Designing a nanobody against a bacterial HIT domain-containing protein

The target is a HIT domain-containing protein from Bacteria, and the binder is a nanobody; residues in both are numbered sequentially along the chain.

Target sequence: MTEDCLFCRIVAGSVPARVAHETDTVLAFHDINPQAPTHVLVIPKAHHRAVGDLDPVTAGAVLQAAHHVAKAEGLADDGYRLVFNTGRDGGQTVFHVHCHVLGGRSMTWPPG

Starting nanobody, the first working design: QVQLQESGGGLVQPGGSLRLSCAASGSISGLVLMGWYRQAPGKQREPVAISSNGDWIYYAEPVKGRFTISRDNAQNKVYLQMNSLKPEDTAVYYCWLYDIGTARDSWGQGTQVTVSS

Here is the predicted structure of the unmutated complex.
Amino acid sequence: MTEDCLFCRIVAGSVPARVAHETDTVLAFHDINPQAPTHVLVIPKAHHRAVGDLDPVTAGAVLQAAHHVAKAEGLADDGYRLVFNTGRDGGQTVFHVHCHVLGGRSMTWPPG
Amino acid sequence: QVQLQESGGGLVQPGGSLRLSCAASGSISGLVLMGWYRQAPGKQREPVAISSNGDWIYYAEPVKGRFTISRDNAQNKVYLQMNSLKPEDTAVYYCWLYDIGTARDSWGQGTQVTVSS
């Protein structure tokens, strides 16, 4: 299961990524197909499939890292969007939980 | 399932050039990573050059400026132009594809590149 996971391979270093931020438990890296001028993925290093599988400590660490990334990318004043896609209807394609940090343009409503 | 076929390996003198080709057959309908890893005897398999079917490209540090990855999205092919080859480039080169939408990877059988006088 985790050997097949792209994001586990990125955490392990066997698949390369452009790292934006890293803590002991969290990795943030740039999306290879960005949908906004800033598009960073923030993940727990441990493999969890979706947001509902996260304990509160890990969920908090991911959100704090996402905010750190948004601030470092200069998005604090104009704003940004954090997205967790969950399951097929939510558009999740990699089943290692990831928070999308999106910004650098106006983020429209509705979201989908 | 995606099947990968590499070609273009061989024996070449230091300073020479080779061009690897990899063709993917099967259904690819979304974002993929495609490129090459290599494995020298007694070493771990390592990434060499990887391209998405968009604009993203990665090169390992030892090959920057010498190797160029390119792709033909219409034919699902990827190429590795290897210039200024060195003995340390000697390895089996494996084509690799990861289909992000299916969360599956595929490996080619490998092609030997030998750089020796």

The structures and the binding outcomes below were all computed from predicted interfaces, and none has been measured.

The first candidate carried two swaps, L to N at position 31 in CDR1 and I to T at position 100 in CDR3. It was predicted to rank far lower than the working design, which stayed as it was. L31 had packed on the target's I32 and I100 on its L6; with N31 and T100 the model found no reliable placement. Both swaps put polar groups where greasy ones had met greasy partners, a likely reason, though the pair can't be separated.

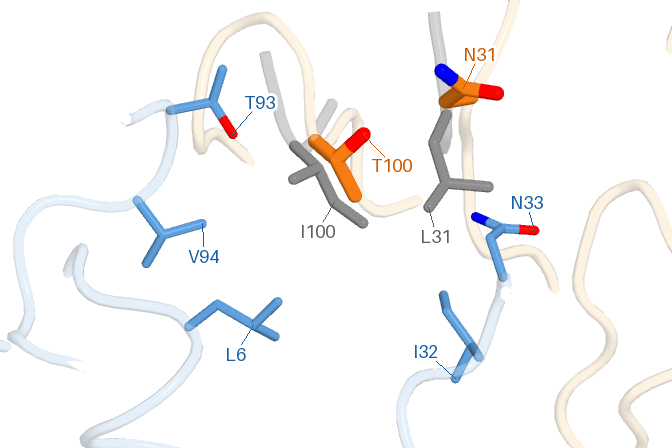
L31N and I100T, with old side chains in gray, new ones in orange and target residues, including L6 and I32, in blue. Each close-up shows one of several predicted models, with close polar atoms joined by dashes; the text counts only contacts that most of the models share.

Next came D to G at position 55 and Y to F at position 58, both in CDR2. This candidate was predicted to rank higher and became the working design. D55 had no steady contact with the target, and neither did G55. Position 58 packed on the target's P16 before and after, so F58 kept the aromatic face and shed only a hydroxyl. The contacts don't show which swap helped.

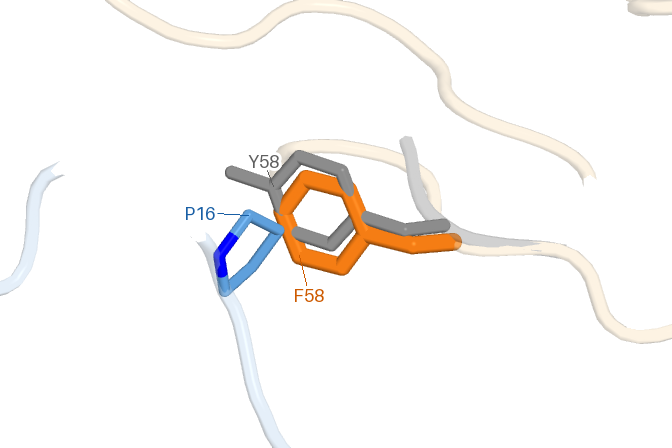
Y58F beside P16 of the target.

L to D at position 31 was then tried alone, and the candidate was predicted to rank far lower, so it was dropped. L31's packing on I32 disappeared along with any dependable pose. A charged side chain is a poor partner for isoleucine, which probably accounts for the loss.

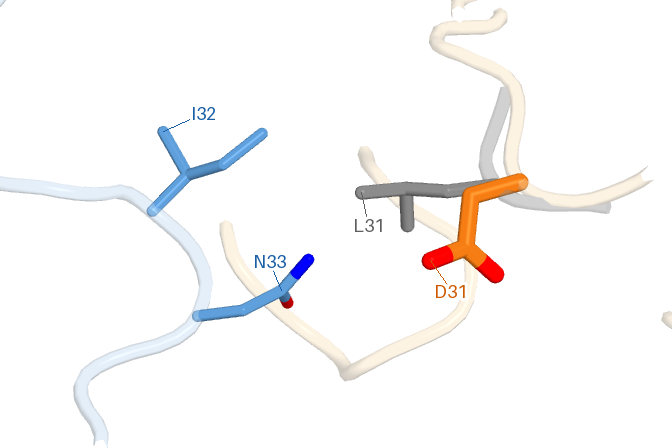
L31D near I32 and N33 of the target.

The following candidate paired S to P at position 52 with F to W at position 58, both in CDR2. Its predicted rank was far lower, and the working design was kept. S52 had only grazed the target's I32, while F58 had packed on P16; neither new residue was placed with confidence. Tryptophan's extra bulk may not have suited the space at P16, but P52 could equally have been at fault.

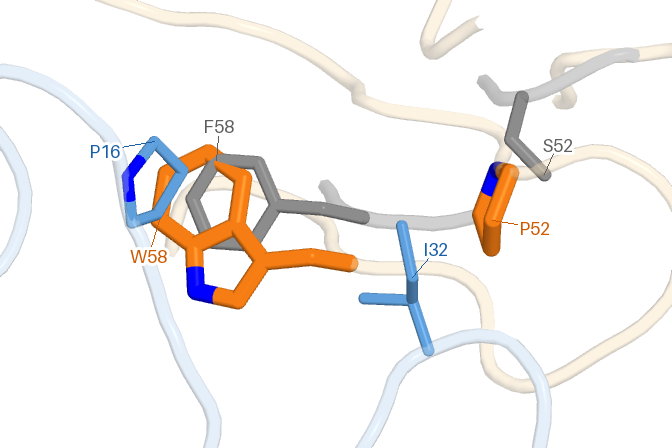
S52P and F58W, with P16 and I32 of the target.

A to S at position 103, in CDR3, was a single swap. The candidate was predicted to rank higher and was carried forward. The contacts don't explain why: A103 made only slight contact with the target's D4, and S103 did the same.

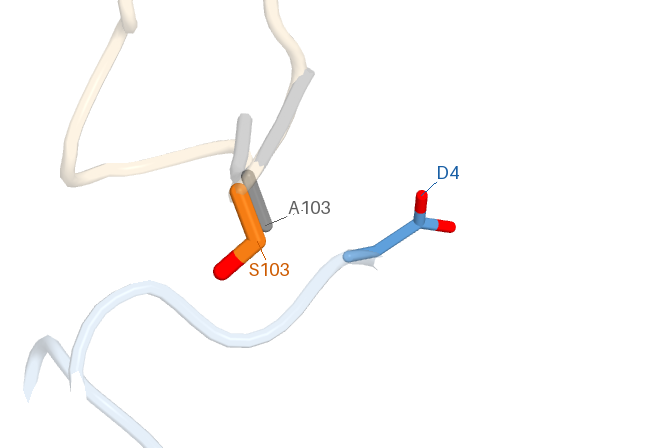
A103S beside D4 of the target.

Two CDR3 swaps followed, Y to W at position 98 and S to N at position 103. The candidate was predicted to rank lower and was set aside. Y98 had hydrogen-bonded to the backbone of D4 and L6 while packing on L6 and R9. W98 packed on C5, L6 and R9 without those hydrogen bonds, and N103 lightly touched D4, C5, L6 and T93. The lost hydrogen bonds may have mattered, though either swap could have contributed.

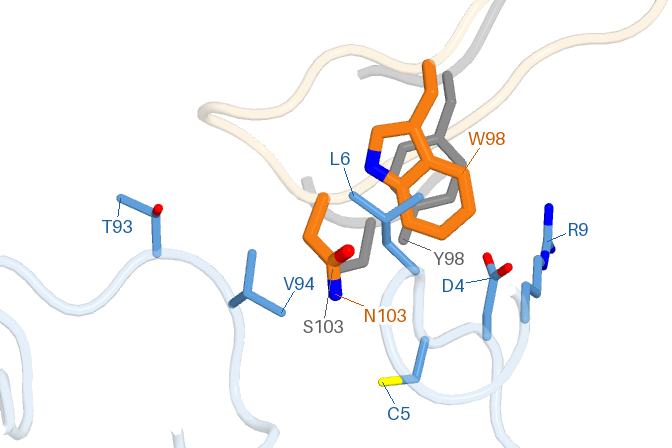
Y98W and S103N, with D4, C5, L6, R9, T93 and V94 of the target.

Y to W at position 98 then appeared with S to N at position 52, and this candidate was predicted to rank level with the working design, which was retained. N52 hydrogen-bonded to the backbone of I32 and to N33, and also packed on I32, where S52 had made only slight contact. W98 packed on D4, C5, L6 and R9, and S103 now hydrogen-bonded to the backbone of D4. Against that, Y98's hydrogen bonds and I100's packing on L6 were gone, so gains and losses may have cancelled.

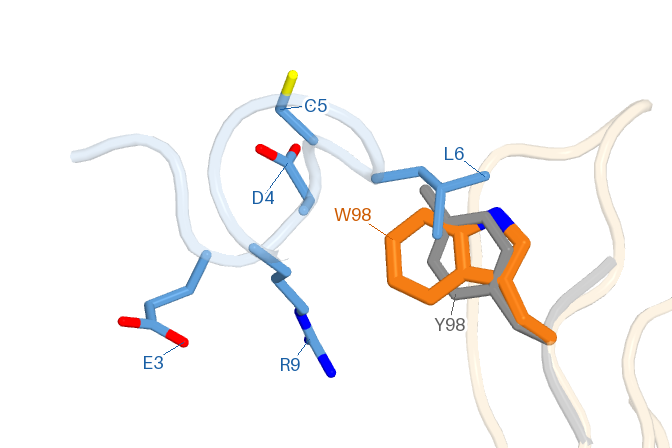
Y98W surrounded by E3, D4, C5, L6 and R9 of the target.

W to M at position 56 in CDR2 and G to L at position 101 in CDR3 made up the next candidate. It was predicted to rank far lower and was not kept. W56 had packed on I32, whereas G101 had no steady contact; neither M56 nor L101 was confidently placed. Losing the broad aromatic surface at position 56 is one plausible cause, but the added bulk at position 101 is another.

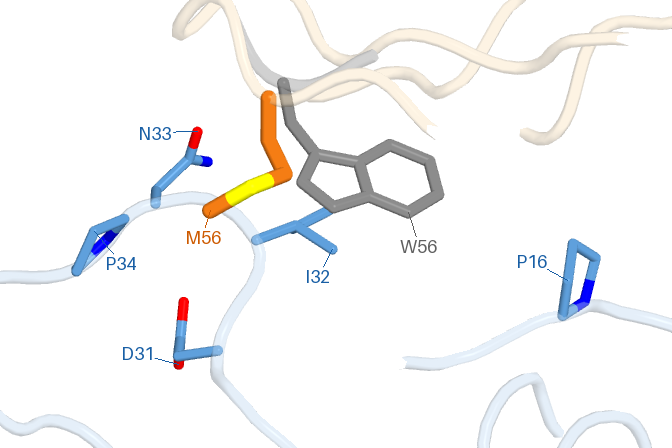
W56M, with P16, D31, I32, N33 and P34 of the target.

Another candidate combined Y to W at position 98 with D to E at position 105, both in CDR3. It was predicted to rank higher and became the working design. W98 gave up the tyrosine's hydrogen bonds but packed on D4, C5, L6 and R9, while E105 preserved the salt bridge D105 had made with R9. S103 gained a hydrogen bond to the backbone of D4. The wider aromatic surface probably helped, though the share owed to each swap is unknown.

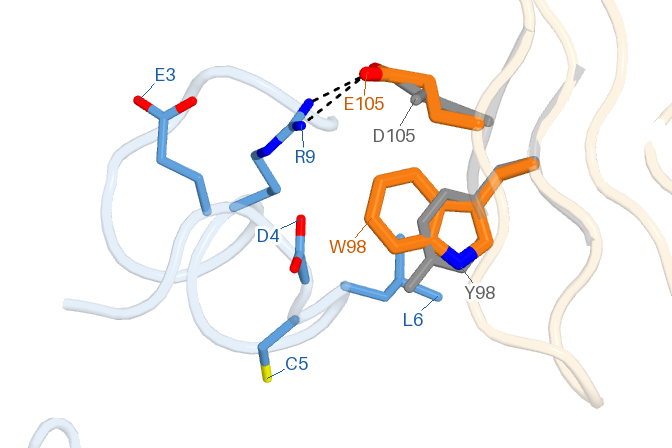
Y98W and D105E, with E3, D4, C5, L6 and R9 of the target.

W to M at position 56 was now tested by itself, and the candidate was predicted to rank lower, leaving the working design unchanged. M56 still packed on I32, L31 added packing on N33, and S52 packed on I32 and hydrogen-bonded to its backbone. These gains did not make up the difference, perhaps because methionine lacks tryptophan's large aromatic surface.

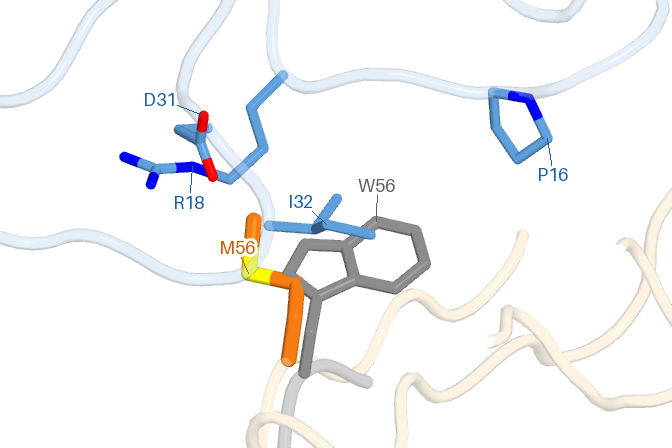
W56M, with P16, R18, D31 and I32 of the target.

F to M at position 58 was joined with W to F at position 98. The candidate was predicted to rank far lower and went no further. F58 had packed on P16, and W98 on D4, C5, L6 and R9; the model placed neither replacement reliably. Each swap reduced aromatic surface, which may explain the drop, but not how much came from each.

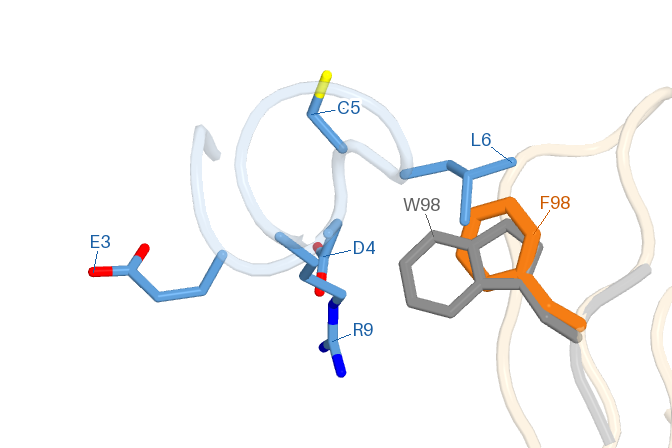
W98F, with E3, D4, C5, L6 and R9 of the target.

S to R at both position 52 and position 103 was the next combination. Its predicted rank was far lower, and the working design stood. S52 had made slight contact with I32, and S103 had hydrogen-bonded to the backbone of D4. No trustworthy pose emerged with the arginines, possibly because both were much larger than serine.

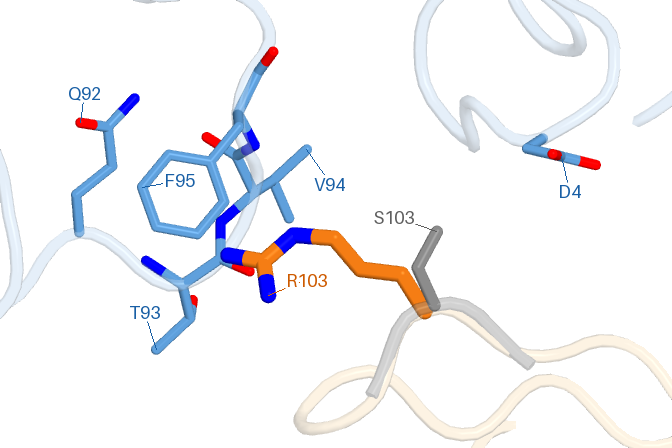
S103R laid onto the earlier design's pose, with D4, Q92, T93, V94 and F95 of the target.

S to G at position 52 came together with G to K at position 101. This candidate was predicted to rank lower and was discarded. G52 lost the slight touch on I32, K101 brushed T93 no more firmly than G101 had, and L31 no longer packed on I32. That last loss of apolar contact may be the main cost, whichever swap caused it.

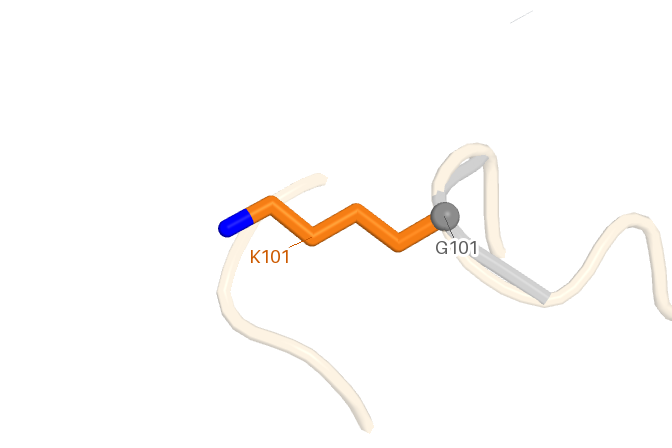
G101K, with no target residue close enough to be drawn.

L to V at position 33 in CDR1 and S to N at position 52 were tried together, and the candidate was predicted to rank far lower; the working design remained. L33 had packed on L6 and I32, and S52 had touched I32 lightly. Neither replacement had a dependable pose. Valine is smaller than leucine and may have filled the space less well, but the pair leaves this open.

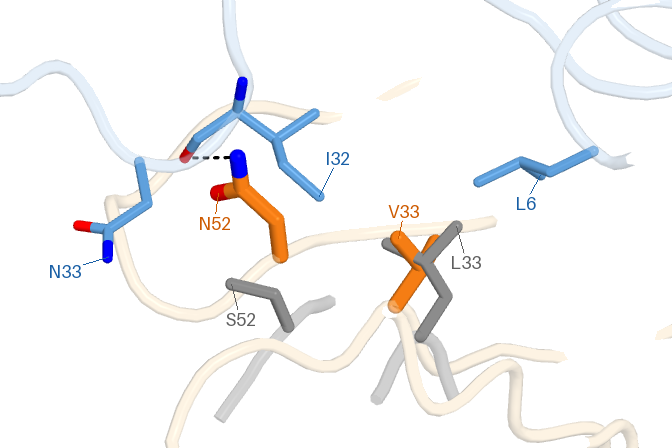
L33V and S52N, with L6, I32 and N33 of the target.

I to A at position 100 was a lone swap, and its candidate was predicted to rank far lower, so I100 stayed. The isoleucine had packed on L6, and no confident pose survived its replacement. Alanine is still apolar but much smaller, so lost bulk is the likely explanation.

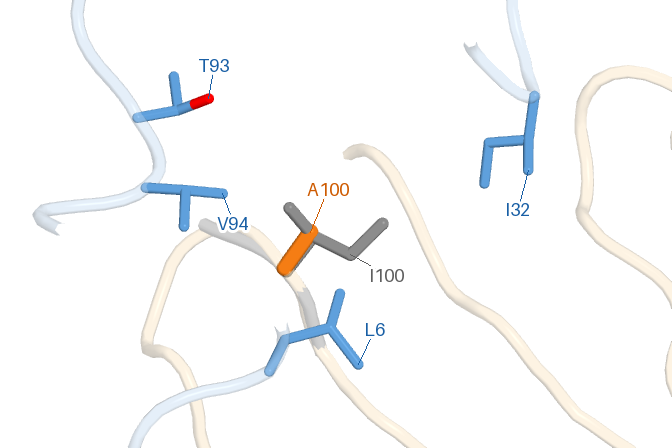
I100A laid onto the earlier design's pose, with L6, I32, T93 and V94 of the target.

I to Y at position 50, in CDR2, also stood alone. The candidate was predicted to rank far lower and was rejected. I50 had packed on P16; Y50 packed on V15 instead and hydrogen-bonded to the backbone of P16. These contacts look reasonable and don't explain so large a drop, though tyrosine's size may have strained the fit.

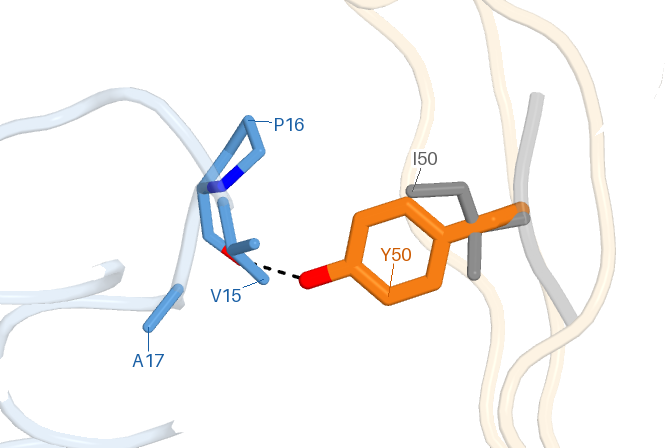
I50Y, with V15, P16 and A17 of the target.

S to N at position 103 was then made alone, and the candidate was predicted to rank about even with the working design, which was kept. Both S103 and N103 hydrogen-bonded to the backbone of D4. Both are polar, which fits the similar result.

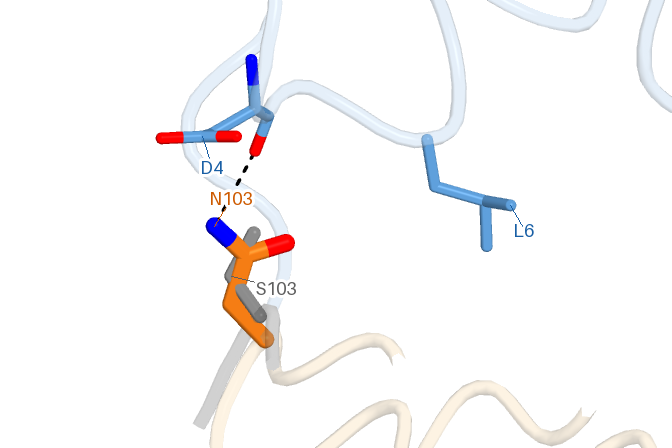
S103N, with D4 and L6 of the target.

F to G at position 58 and S to A at position 103 formed another pair. The candidate was predicted to rank far lower and was not adopted. G58 had no steady contact where F58 had packed on P16, and A103 merely grazed D4 without the hydrogen bond. Glycine has no side chain to pack, a probable contributor, though the swaps were not separated.

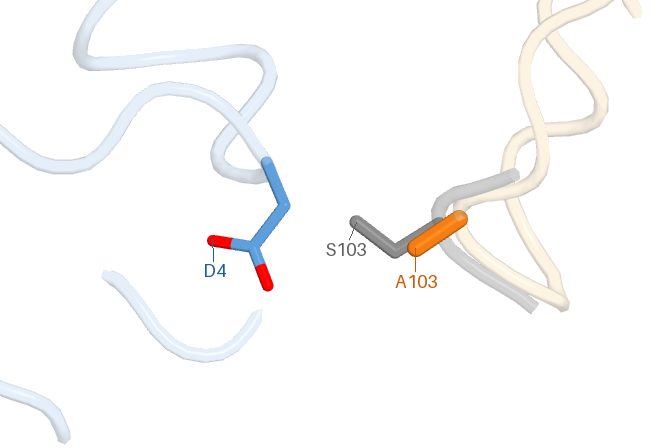
S103A beside D4 of the target.

W to Y at position 98 and I to F at position 100 came next, both in CDR3. Their candidate was predicted to rank far lower, and the working design was unchanged. W98 had packed on D4, C5, L6 and R9, and I100 on L6; neither new side chain was placed reliably. The altered sizes may have upset the packing, but the contacts can't divide the blame.

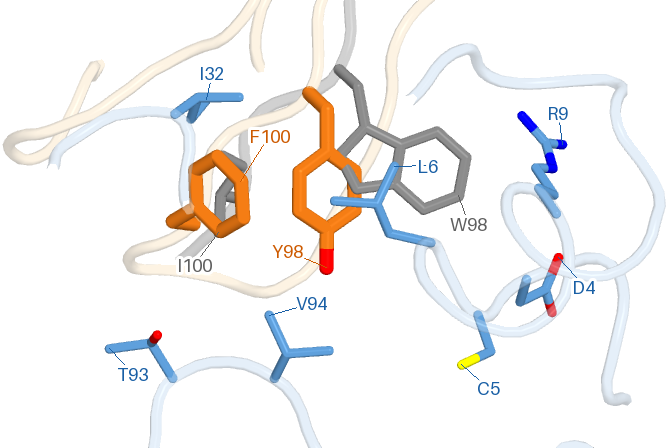
W98Y and I100F, with D4, C5, L6, R9, I32, T93 and V94 of the target.

The best design was therefore the one carrying G55, F58, W98, S103 and E105, predicted to rank far higher than the starting nanobody.

Final design: QVQLQESGGGLVQPGGSLRLSCAASGSISGLVLMGWYRQAPGKQREPVAISSNGGWIFYAEPVKGRFTISRDNAQNKVYLQMNSLKPEDTAVYYCWLWDIGTSRESWGQGTQVTVSS

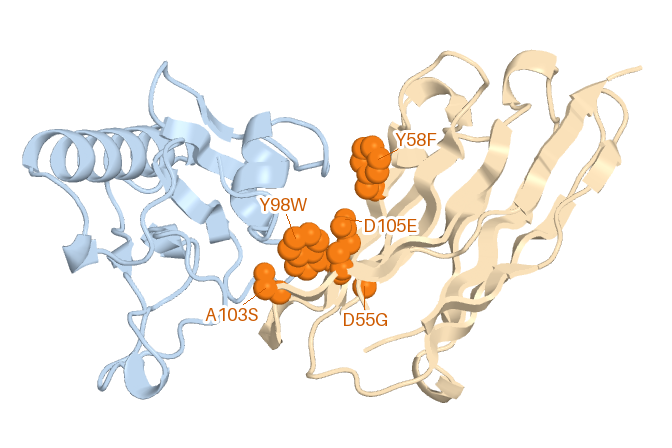
The whole final complex, with the target in pale blue, the binder in pale orange and the side chains that differ from the start as orange spheres.

Overall, the predictions favor a binder that covers I32, P16 and L6 with well-sized apolar side chains. L31 should stay apolar, since aspartate alone was costly. I50 and I100 are best left as isoleucine: tyrosine at 50 and alanine at 100 each ranked far lower alone. W56 outranked methionine. F58 is favored against P16, and its replacements with W, M and G all ranked far lower, though always beside a second swap. L33 also looks worth keeping, on similarly paired evidence.

Around D4 and R9, the predictions favor W98 together with an acid at position 105 to pair with R9's positive charge; W98 was never tested alone. At position 103, serine ranked above alanine, and asparagine later matched it, so a small polar residue seems suitable. Arginine there was tried only alongside another arginine. No swap at position 52 or 101 produced a higher rank, but none was tested alone. Y37, P47 and W96 also touch the target, at S14, P16 and V15, and were never varied. The main things to avoid are charge against I32, lost bulk against L6, and trust in new contacts alone, since Y50 gained some and still ranked far lower.